# Mutating a helical minibinder against a VapC toxin

The surface this binder covers is a mostly helical patch on a type II toxin-antitoxin system VapC family toxin from Burkholderiaceae. Leucine, isoleucine, valine and phenylalanine side chains form its hydrophobic middle, with polar and charged groups around them.

Target sequence: MKCYLLDTNIISHIVRNESKVIQKLFSLPVTAIYISVITYAEIQYGLHKRPNAKTLRNTINELLKRVEIVEWDQRAANAYGKVRAELEVRGKSMDSMDLLIASQAIANKMTLVSDDKVFVNIKVLKLENWLKS

Starting binder, 73 residues: QPPLDRVESGEVRAVRRVVEDAAERLRRRLARGGRSPAEEAELEEIREDVEESKRLLPLLERIHRANEEAAAQ

In silico complex, binder last:
């Protein structure tokens, strides 16, 4: 069964009700959908920046209780070291949060869902963009 | 004894109720005149909060149903 790891940008498009992302999401079993603990952290940061968005915080946190969250472990750390070193040899740079999430996808053999083109630089990474037909 | 579905579904119904109550409170405040610029700014934040929450409720409800169906297998 194909498993998907959602990045933060895809969560933002879901919140904005982007129809292509929503249609794809609803076409998949819930057991195939995962969120990185790094994405979880970014969501919590966004909520804490908006302390008056109490209704949204309640709704999002209830959603998060129902989605599998992938912990960042030693296997992800090994993938991170390899990918970062390989990118540096090729003169490529990547934001550290993105690199952490990509390493989780690789270590767990998941398809990363993102619209960020920087991820194409990681050849071993399985990648889908749900914003495109 | 209460059905497990009703107990576990109570959290989602509670979220829906919170969103609906917030929307009604917003509607009542918008119907009153004489608001200060500070109150207008507050109401704008609340409107965004409610609208974003309303967009997420169907997703929450769908994921909840999918989880209940998987647990019943």
């Amino acid at each position: 069964m194909k498993c998907y790891l959602l990045d933060t940008n895809i969560i933002s498009h879901i919140v904005r009700n982007e129809s292509k992302v929503i249609q794809k999401l609803f076409s998949l079993p819930v057991t195939a959908i995962y969120i990185s603990v790094i994405t979880y952290a970014e969501i919590q940061y966004g909520l804490h920046k908006r302390p008056n968005a109490k209704t949204l915080r309640n709704t999002i946190n209830e959603l998060l209780k129902r989605v599998e969250i992938v912990e960042w472990d030693q296997r992800a750390a090994n993938a991170y070291g390899k990918v970062r070193a390989e990118l540096e040899v090729r003169g490529k740079s990547m934001d550290s949060m993105d690199l952490l999430i990509a390493s989780q996808a690789i270590a767990n053999k998941m398809t990363l869902v993102s619209d960020d083109k920087v991820f194409v630089n990681i050849k071993v990474l399985k990648l889908e963009n749900w914003l495109k037909s | 004894q209460p059905p497990l579905d009703r107990v576990e579904s109570g959290e989602v119904r509670a979220v829906r109720r919170v969103v609906e109550d917030a929307a009604e409170r917003l509607r009542r405040r918008l119907a009153r005149g004489g608001r200060s610029p500070a109150e207008e700014a507050e109401l704008e934040e609340i409107r965004e909060d409610v609208e974003e929450s309303k967009r997420l409720l169907p997703l929450l409800e769908r994921i909840h149903r999918a989880n209940e169906e998987a647990a019943a297998q």

The binder's second helix makes most of the contacts, laying Leu56, Leu59, Leu60 and Ile63 along the patch, while its first helix touches the target's Thr55, Thr59, Glu62 and Arg66. All structures and binding effects here come from computation, not measurement. Each design is made from, and compared with, the best one so far, called the template.

## Design 1: V12E

Against the template, the V12E variant loses heavily on predicted affinity. Binder position 12, in the first helix, only grazes target Arg66, whether it holds valine or glutamate. The contacts do not explain so large a loss.

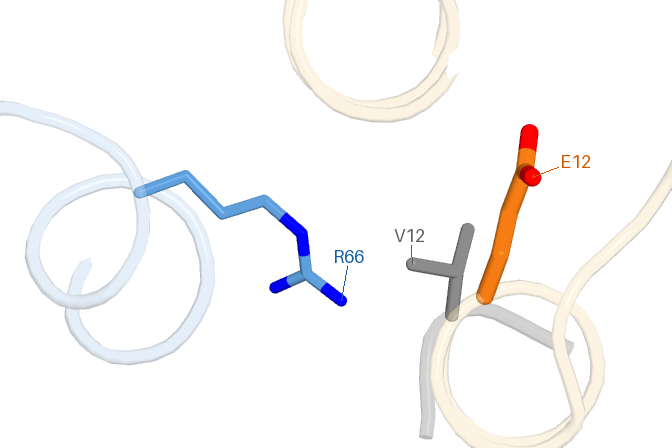
V12E beside target Arg66, with the old side chain gray, the new one orange and target residues blue. These views use one predicted model apiece and draw its polar contacts as dashes; the text goes by what most predictions agree on, which may be fewer bonds.

## Design 2: E52I

E52I is predicted to reduce affinity for the target. Glu52, in the binder's second helix, forms a salt bridge with target Arg50 and rests against target Leu56. Isoleucine keeps the latter contact and adds target Val15, but cannot pair with a charge. Binder Asp49 takes up Arg50 while losing its hydrogen bonds to target Thr55, and binder Glu45 loses its bond to target Asn52. The extra packing probably fails to repay these polar losses.

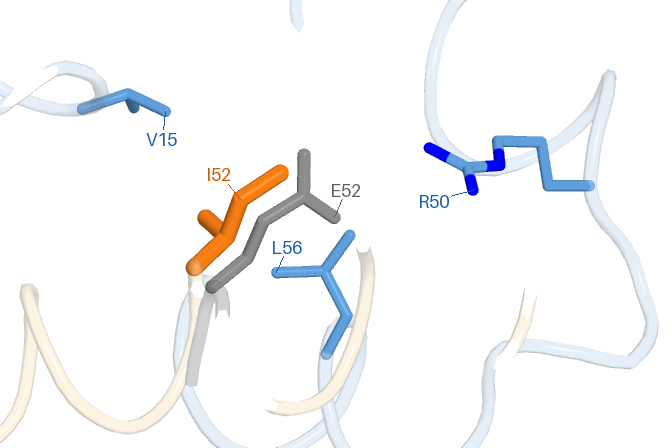
E52I with target Val15, Arg50 and Leu56.

## Design 3: S53T and L60R

Applied together, S53T and L60R are predicted to be highly detrimental to binding. Binder Ser53 hydrogen-bonds to the backbone of target Leu56, while binder Leu60 lies against target Glu62 and Leu63. The variant has no reliable modelled placement. Either a branched side chain at 53 or a charge at 60 could be responsible.

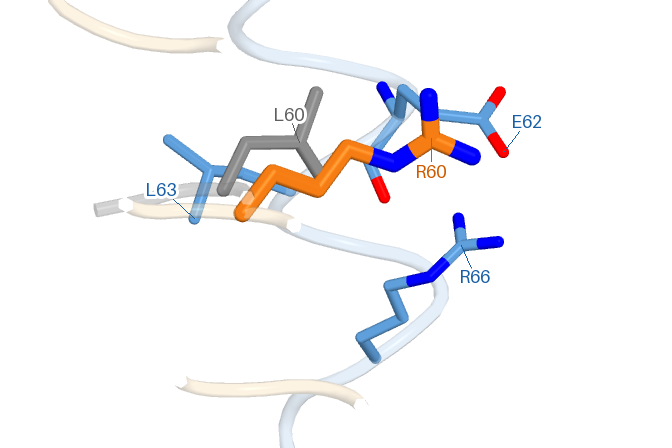
L60R laid onto the template's pose, with target Glu62, Leu63 and Arg66.

## Design 4: E52H and L60A

The variant carrying E52H and L60A loses by a wide margin on computed affinity, and its position on the target is uncertain. Histidine removes the negative partner of target Arg50, and alanine removes most of the side chain that covers target Leu63. Their effects cannot be separated here.

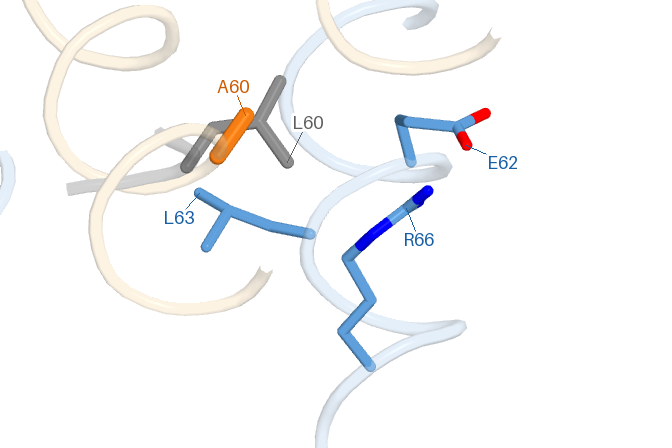
L60A overlaid on the template's pose, near target Glu62, Leu63 and Arg66.

## Design 5: E52I and R62E

E52I with R62E is predicted to reduce affinity. Binder Ile52 again trades its salt bridge for contact with target Val15. The hydrogen bonds to target Asn52 and Thr55 again disappear, as binder Glu48 and Asp49 pair with Arg50. Binder Glu62 still touches target Phe26 but lacks arginine's bond to its backbone. The outcome resembles E52I alone, so R62E offers no evident rescue.

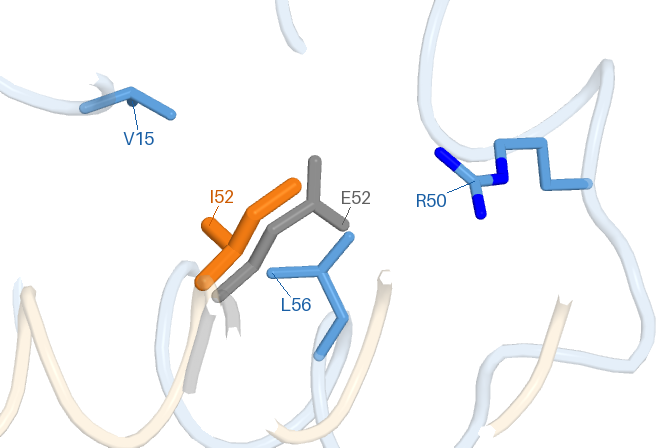
E52I among target Val15, Arg50 and Leu56.

## Design 6: E52D and R55F

In this binder, E52D with R55F is expected to be very harmful to binding. The shorter Asp52 keeps the salt bridge to target Arg50. Binder Arg55 bonds to the backbone of target Val15 and leans on target Arg16, whereas phenylalanine only brushes Val15. The binder shifts, losing the bond from its Glu45 to target Asn52 and the contact of its Leu59 with target Phe26. Either mutation might drive the shift.

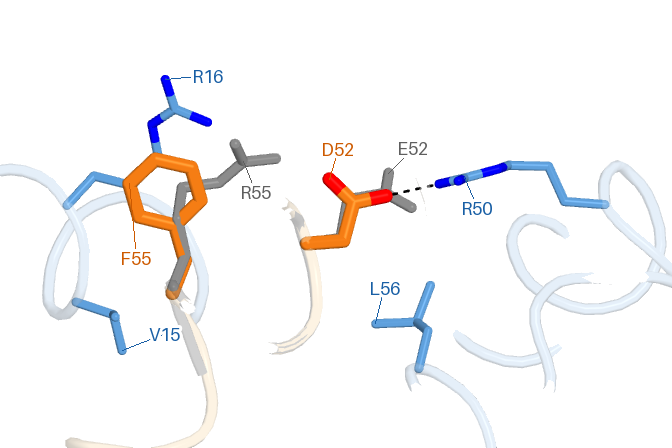
R55F and E52D with target Val15, Arg16, Arg50 and Leu56, the old binder laid onto the new pose.

## Design 7: L59S and R62E

Against the template, the L59S and R62E variant loses badly on predicted affinity, with no dependable bound arrangement. Binder Leu59 nestles against target Leu25, Phe26 and Leu63, a nonpolar cluster that a small, polar serine would cover poorly. Since Design 5 stays in place with R62E, L59S is the likelier cause, though it is not tested alone.

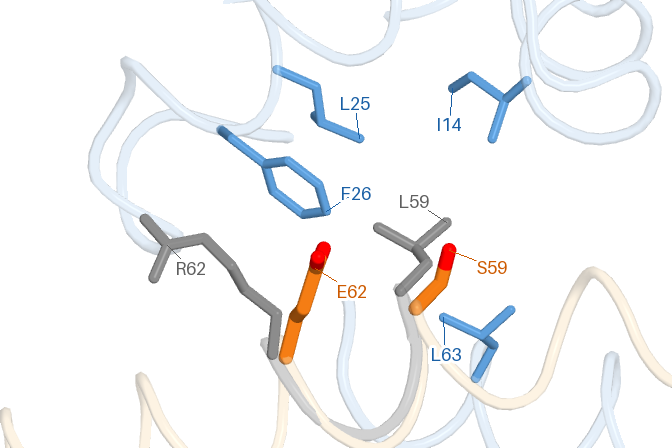
L59S and R62E laid onto the template's pose, with target Ile14, Leu25, Phe26 and Leu63.

## Design 8: D49F

D49F is predicted to reduce affinity sharply. Binder Asp49 touches target Ala53 and hydrogen-bonds to target Thr55 and to the backbone at Thr55 and Leu56. These residues lie in the first turn of a helix, where exposed backbone NH groups suit a carboxylate. A bulky phenyl ring cannot replace those bonds, which may be why the variant cannot be placed with confidence.

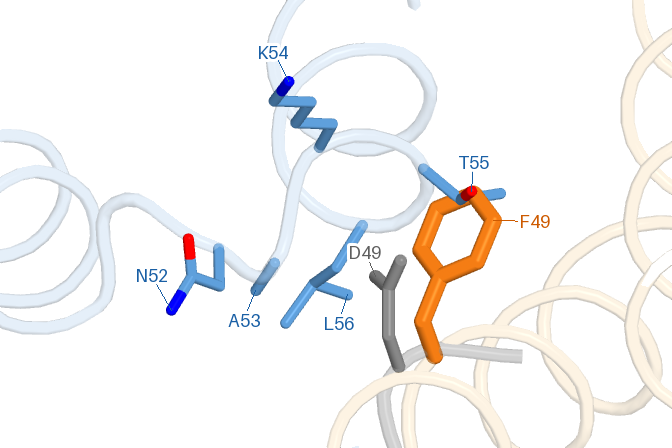
D49F overlaid on the template's pose, beside target Asn52 through Leu56.

## Design 9: S53R

Applied to this binder, S53R is predicted to be strongly detrimental. Binder Ser53 tucks against target Thr55 and bonds to the same stretch of backbone as Asp49, one binder turn away. No trustworthy complex emerges with arginine, which is probably too large for such a close approach.

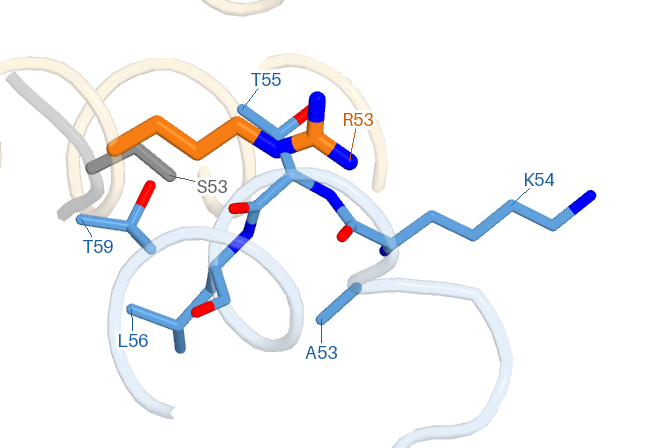
S53R laid onto the template's pose, with target Ala53 through Leu56 and Thr59.

## Design 10: S53L and N67W

The S53L and N67W variant falls far behind the template on modelled affinity, and its binding mode is unresolved. Leucine removes the hydroxyl at binder position 53, while tryptophan replaces an asparagine that bonds to the backbone of target Arg66. Crowding at 53 would fit the threonine and arginine variants too, but N67W may contribute.

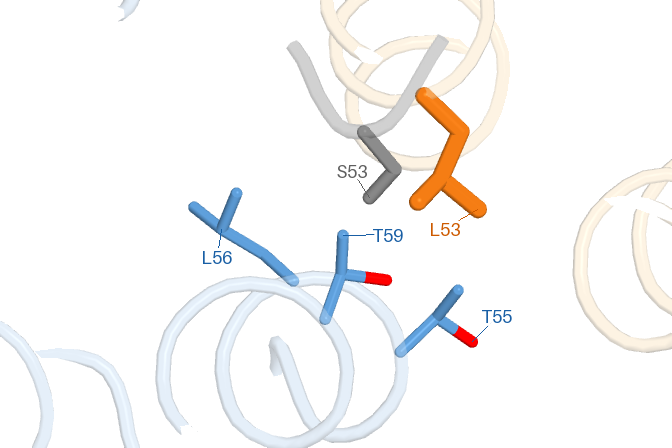
S53L with target Thr55, Leu56 and Thr59.

## Design 11: V15Q and I63R

V15Q with I63R is predicted to weaken binding greatly. Binder Val15 sits against target Thr59 and Glu62, and binder Ile63 against target Val30 and Arg66. Both become longer and polar, and the new arginine could repel Arg66. With no reliable structure and two mutations at once, the cause remains open.

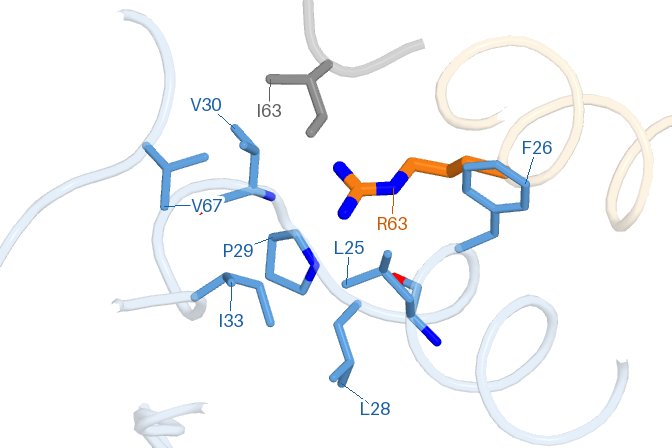
I63R overlaid on the template's pose, with target residues including Phe26, Val30 and Val67.

## Design 12: E45F

E45F is expected to be detrimental to binding. Glu45, in the binder's second helix, hydrogen-bonds to Asn52 in a target loop. Phenylalanine still reaches that residue but merely rests on it, suggesting that the amide is better served by a polar partner.

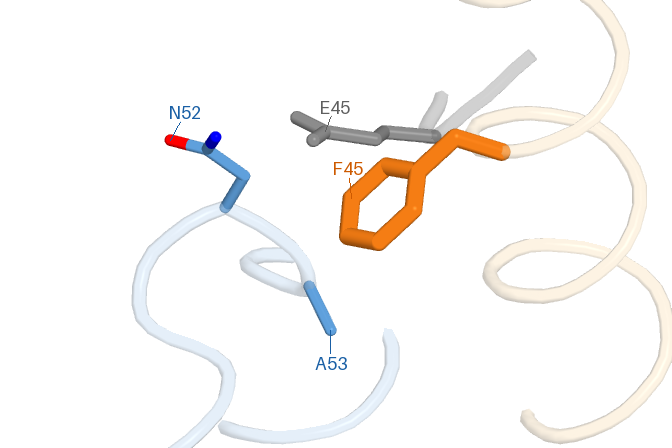
E45F beside target Asn52 and Ala53.

## Design 13: L60D

Against the template, still the starting binder, L60D loses heavily on predicted affinity and has no well-defined placement. Binder Leu60 contacts target Glu62 and Leu63, so aspartate would put a negative charge beside both another acid and a hydrophobic side chain. A need for nonpolar bulk here would also fit the arginine and alanine variants.

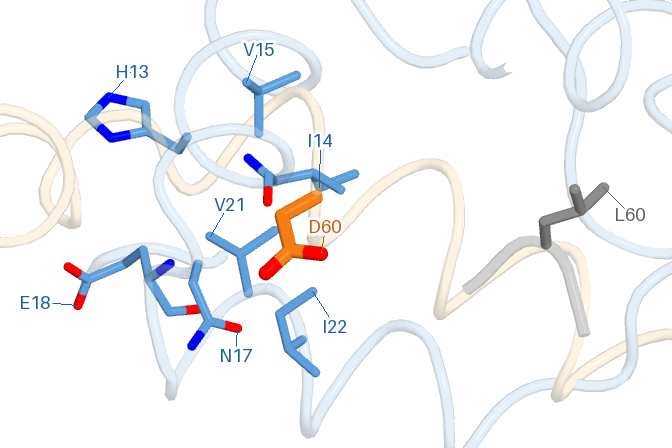
L60D laid onto the template's pose, with target residues including Ile14, Val15 and Ile22.

## Design 14: V19I

V19I is predicted to enhance affinity for the target. Both valine and isoleucine at this site in the binder's first helix touch target Thr55. The extra carbon may fill the space better while keeping the branched, nonpolar character, although the residue gains no new partner. This design becomes the template.

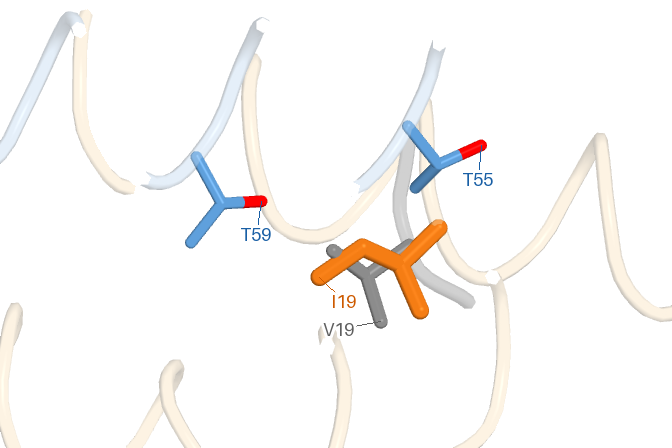
V19I with target Thr55 and Thr59.

## Design 15: H64E

Applied to the new template, H64E is predicted to be about neutral for binding. Binder His64 hardly reaches target Arg66, whereas glutamate forms a salt bridge with it. Binder Glu52 and Arg55 gain contact with target Val15, and binder Arg62 bonds to the backbone of target Phe26, but binder Ile63 loses touch with Phe26. These changes may cancel, and exposed salt bridges often add little because water competes for the charges. H64E is not kept.

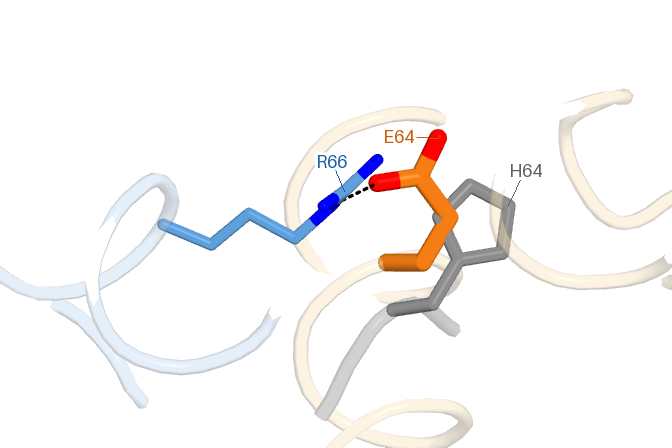
H64E beside target Arg66.

## Design 16: L4P and I63L

Against the template, the L4P and I63L variant wins on predicted affinity. Position 4, in a binder loop, makes no lasting target contact before or after. Binder Leu63 meets target Phe26 and Arg66, as isoleucine does in the template. Elsewhere, binder Asp49 and Ser53 gain hydrogen bonds to target Thr55, while binder Ile19 loses contact with it. Binder Glu11 gives up both its salt bridge to target Arg66 and its unfavorable closeness to target Glu62. A subtle reseating may explain the gain, but neither mutation can be credited alone. Both are kept.

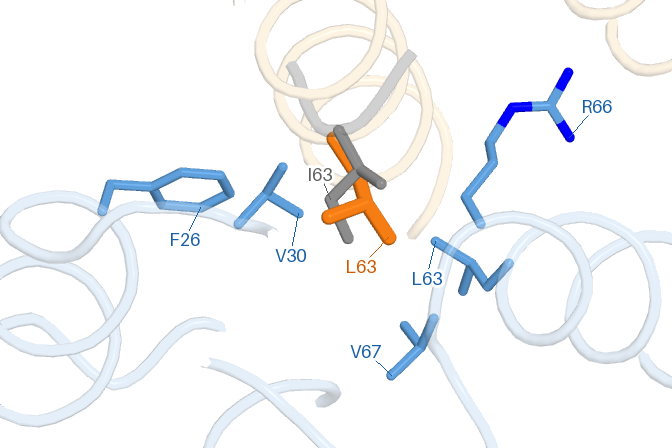
I63L with target Phe26, Val30, Leu63, Arg66 and Val67.

## The resulting binder

The best design overall is Design 16, carrying L4P, V19I and I63L. It is predicted to bind far better than the starting binder, and its interface is modelled with confidence.

Final sequence: QPPPDRVESGEVRAVRRVIEDAAERLRRRLARGGRSPAEEAELEEIREDVEESKRLLPLLERLHRANEEAAAQ

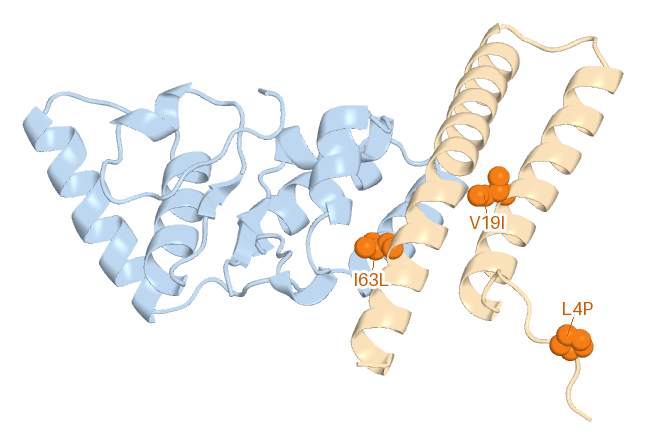
The whole final complex, with the target pale blue, the binder pale orange and side chains that differ from the start as orange spheres.

## What this target wants from a binder

The predictions favor a helix with a hydrophobic face. Binder leucines 56, 59, 60 and 63 cover a patch that includes target Ile14, Val15, Phe26, Ile60 and Leu63. Binder Val15 and Ala66 extend that packing, and isoleucine is preferred to valine at 19, although its target contact does not persist in the final model.

Beside this face, the predictions favor closely fitted polar groups: binder Asp49 and a small Ser53 for the helix start at target Thr55 and Leu56, binder Glu52 for target Arg50, and binder Glu45 for target Asn52. At the far end, binder Asn67 bonds to the backbone of target Arg66.

They disfavor bulky side chains at binder positions 49 and 53, nonpolar replacements at 45 and 52, and acids at 12 and 60. Polar residues at 15, 59 and 63 also look risky, though that evidence comes only from paired mutations.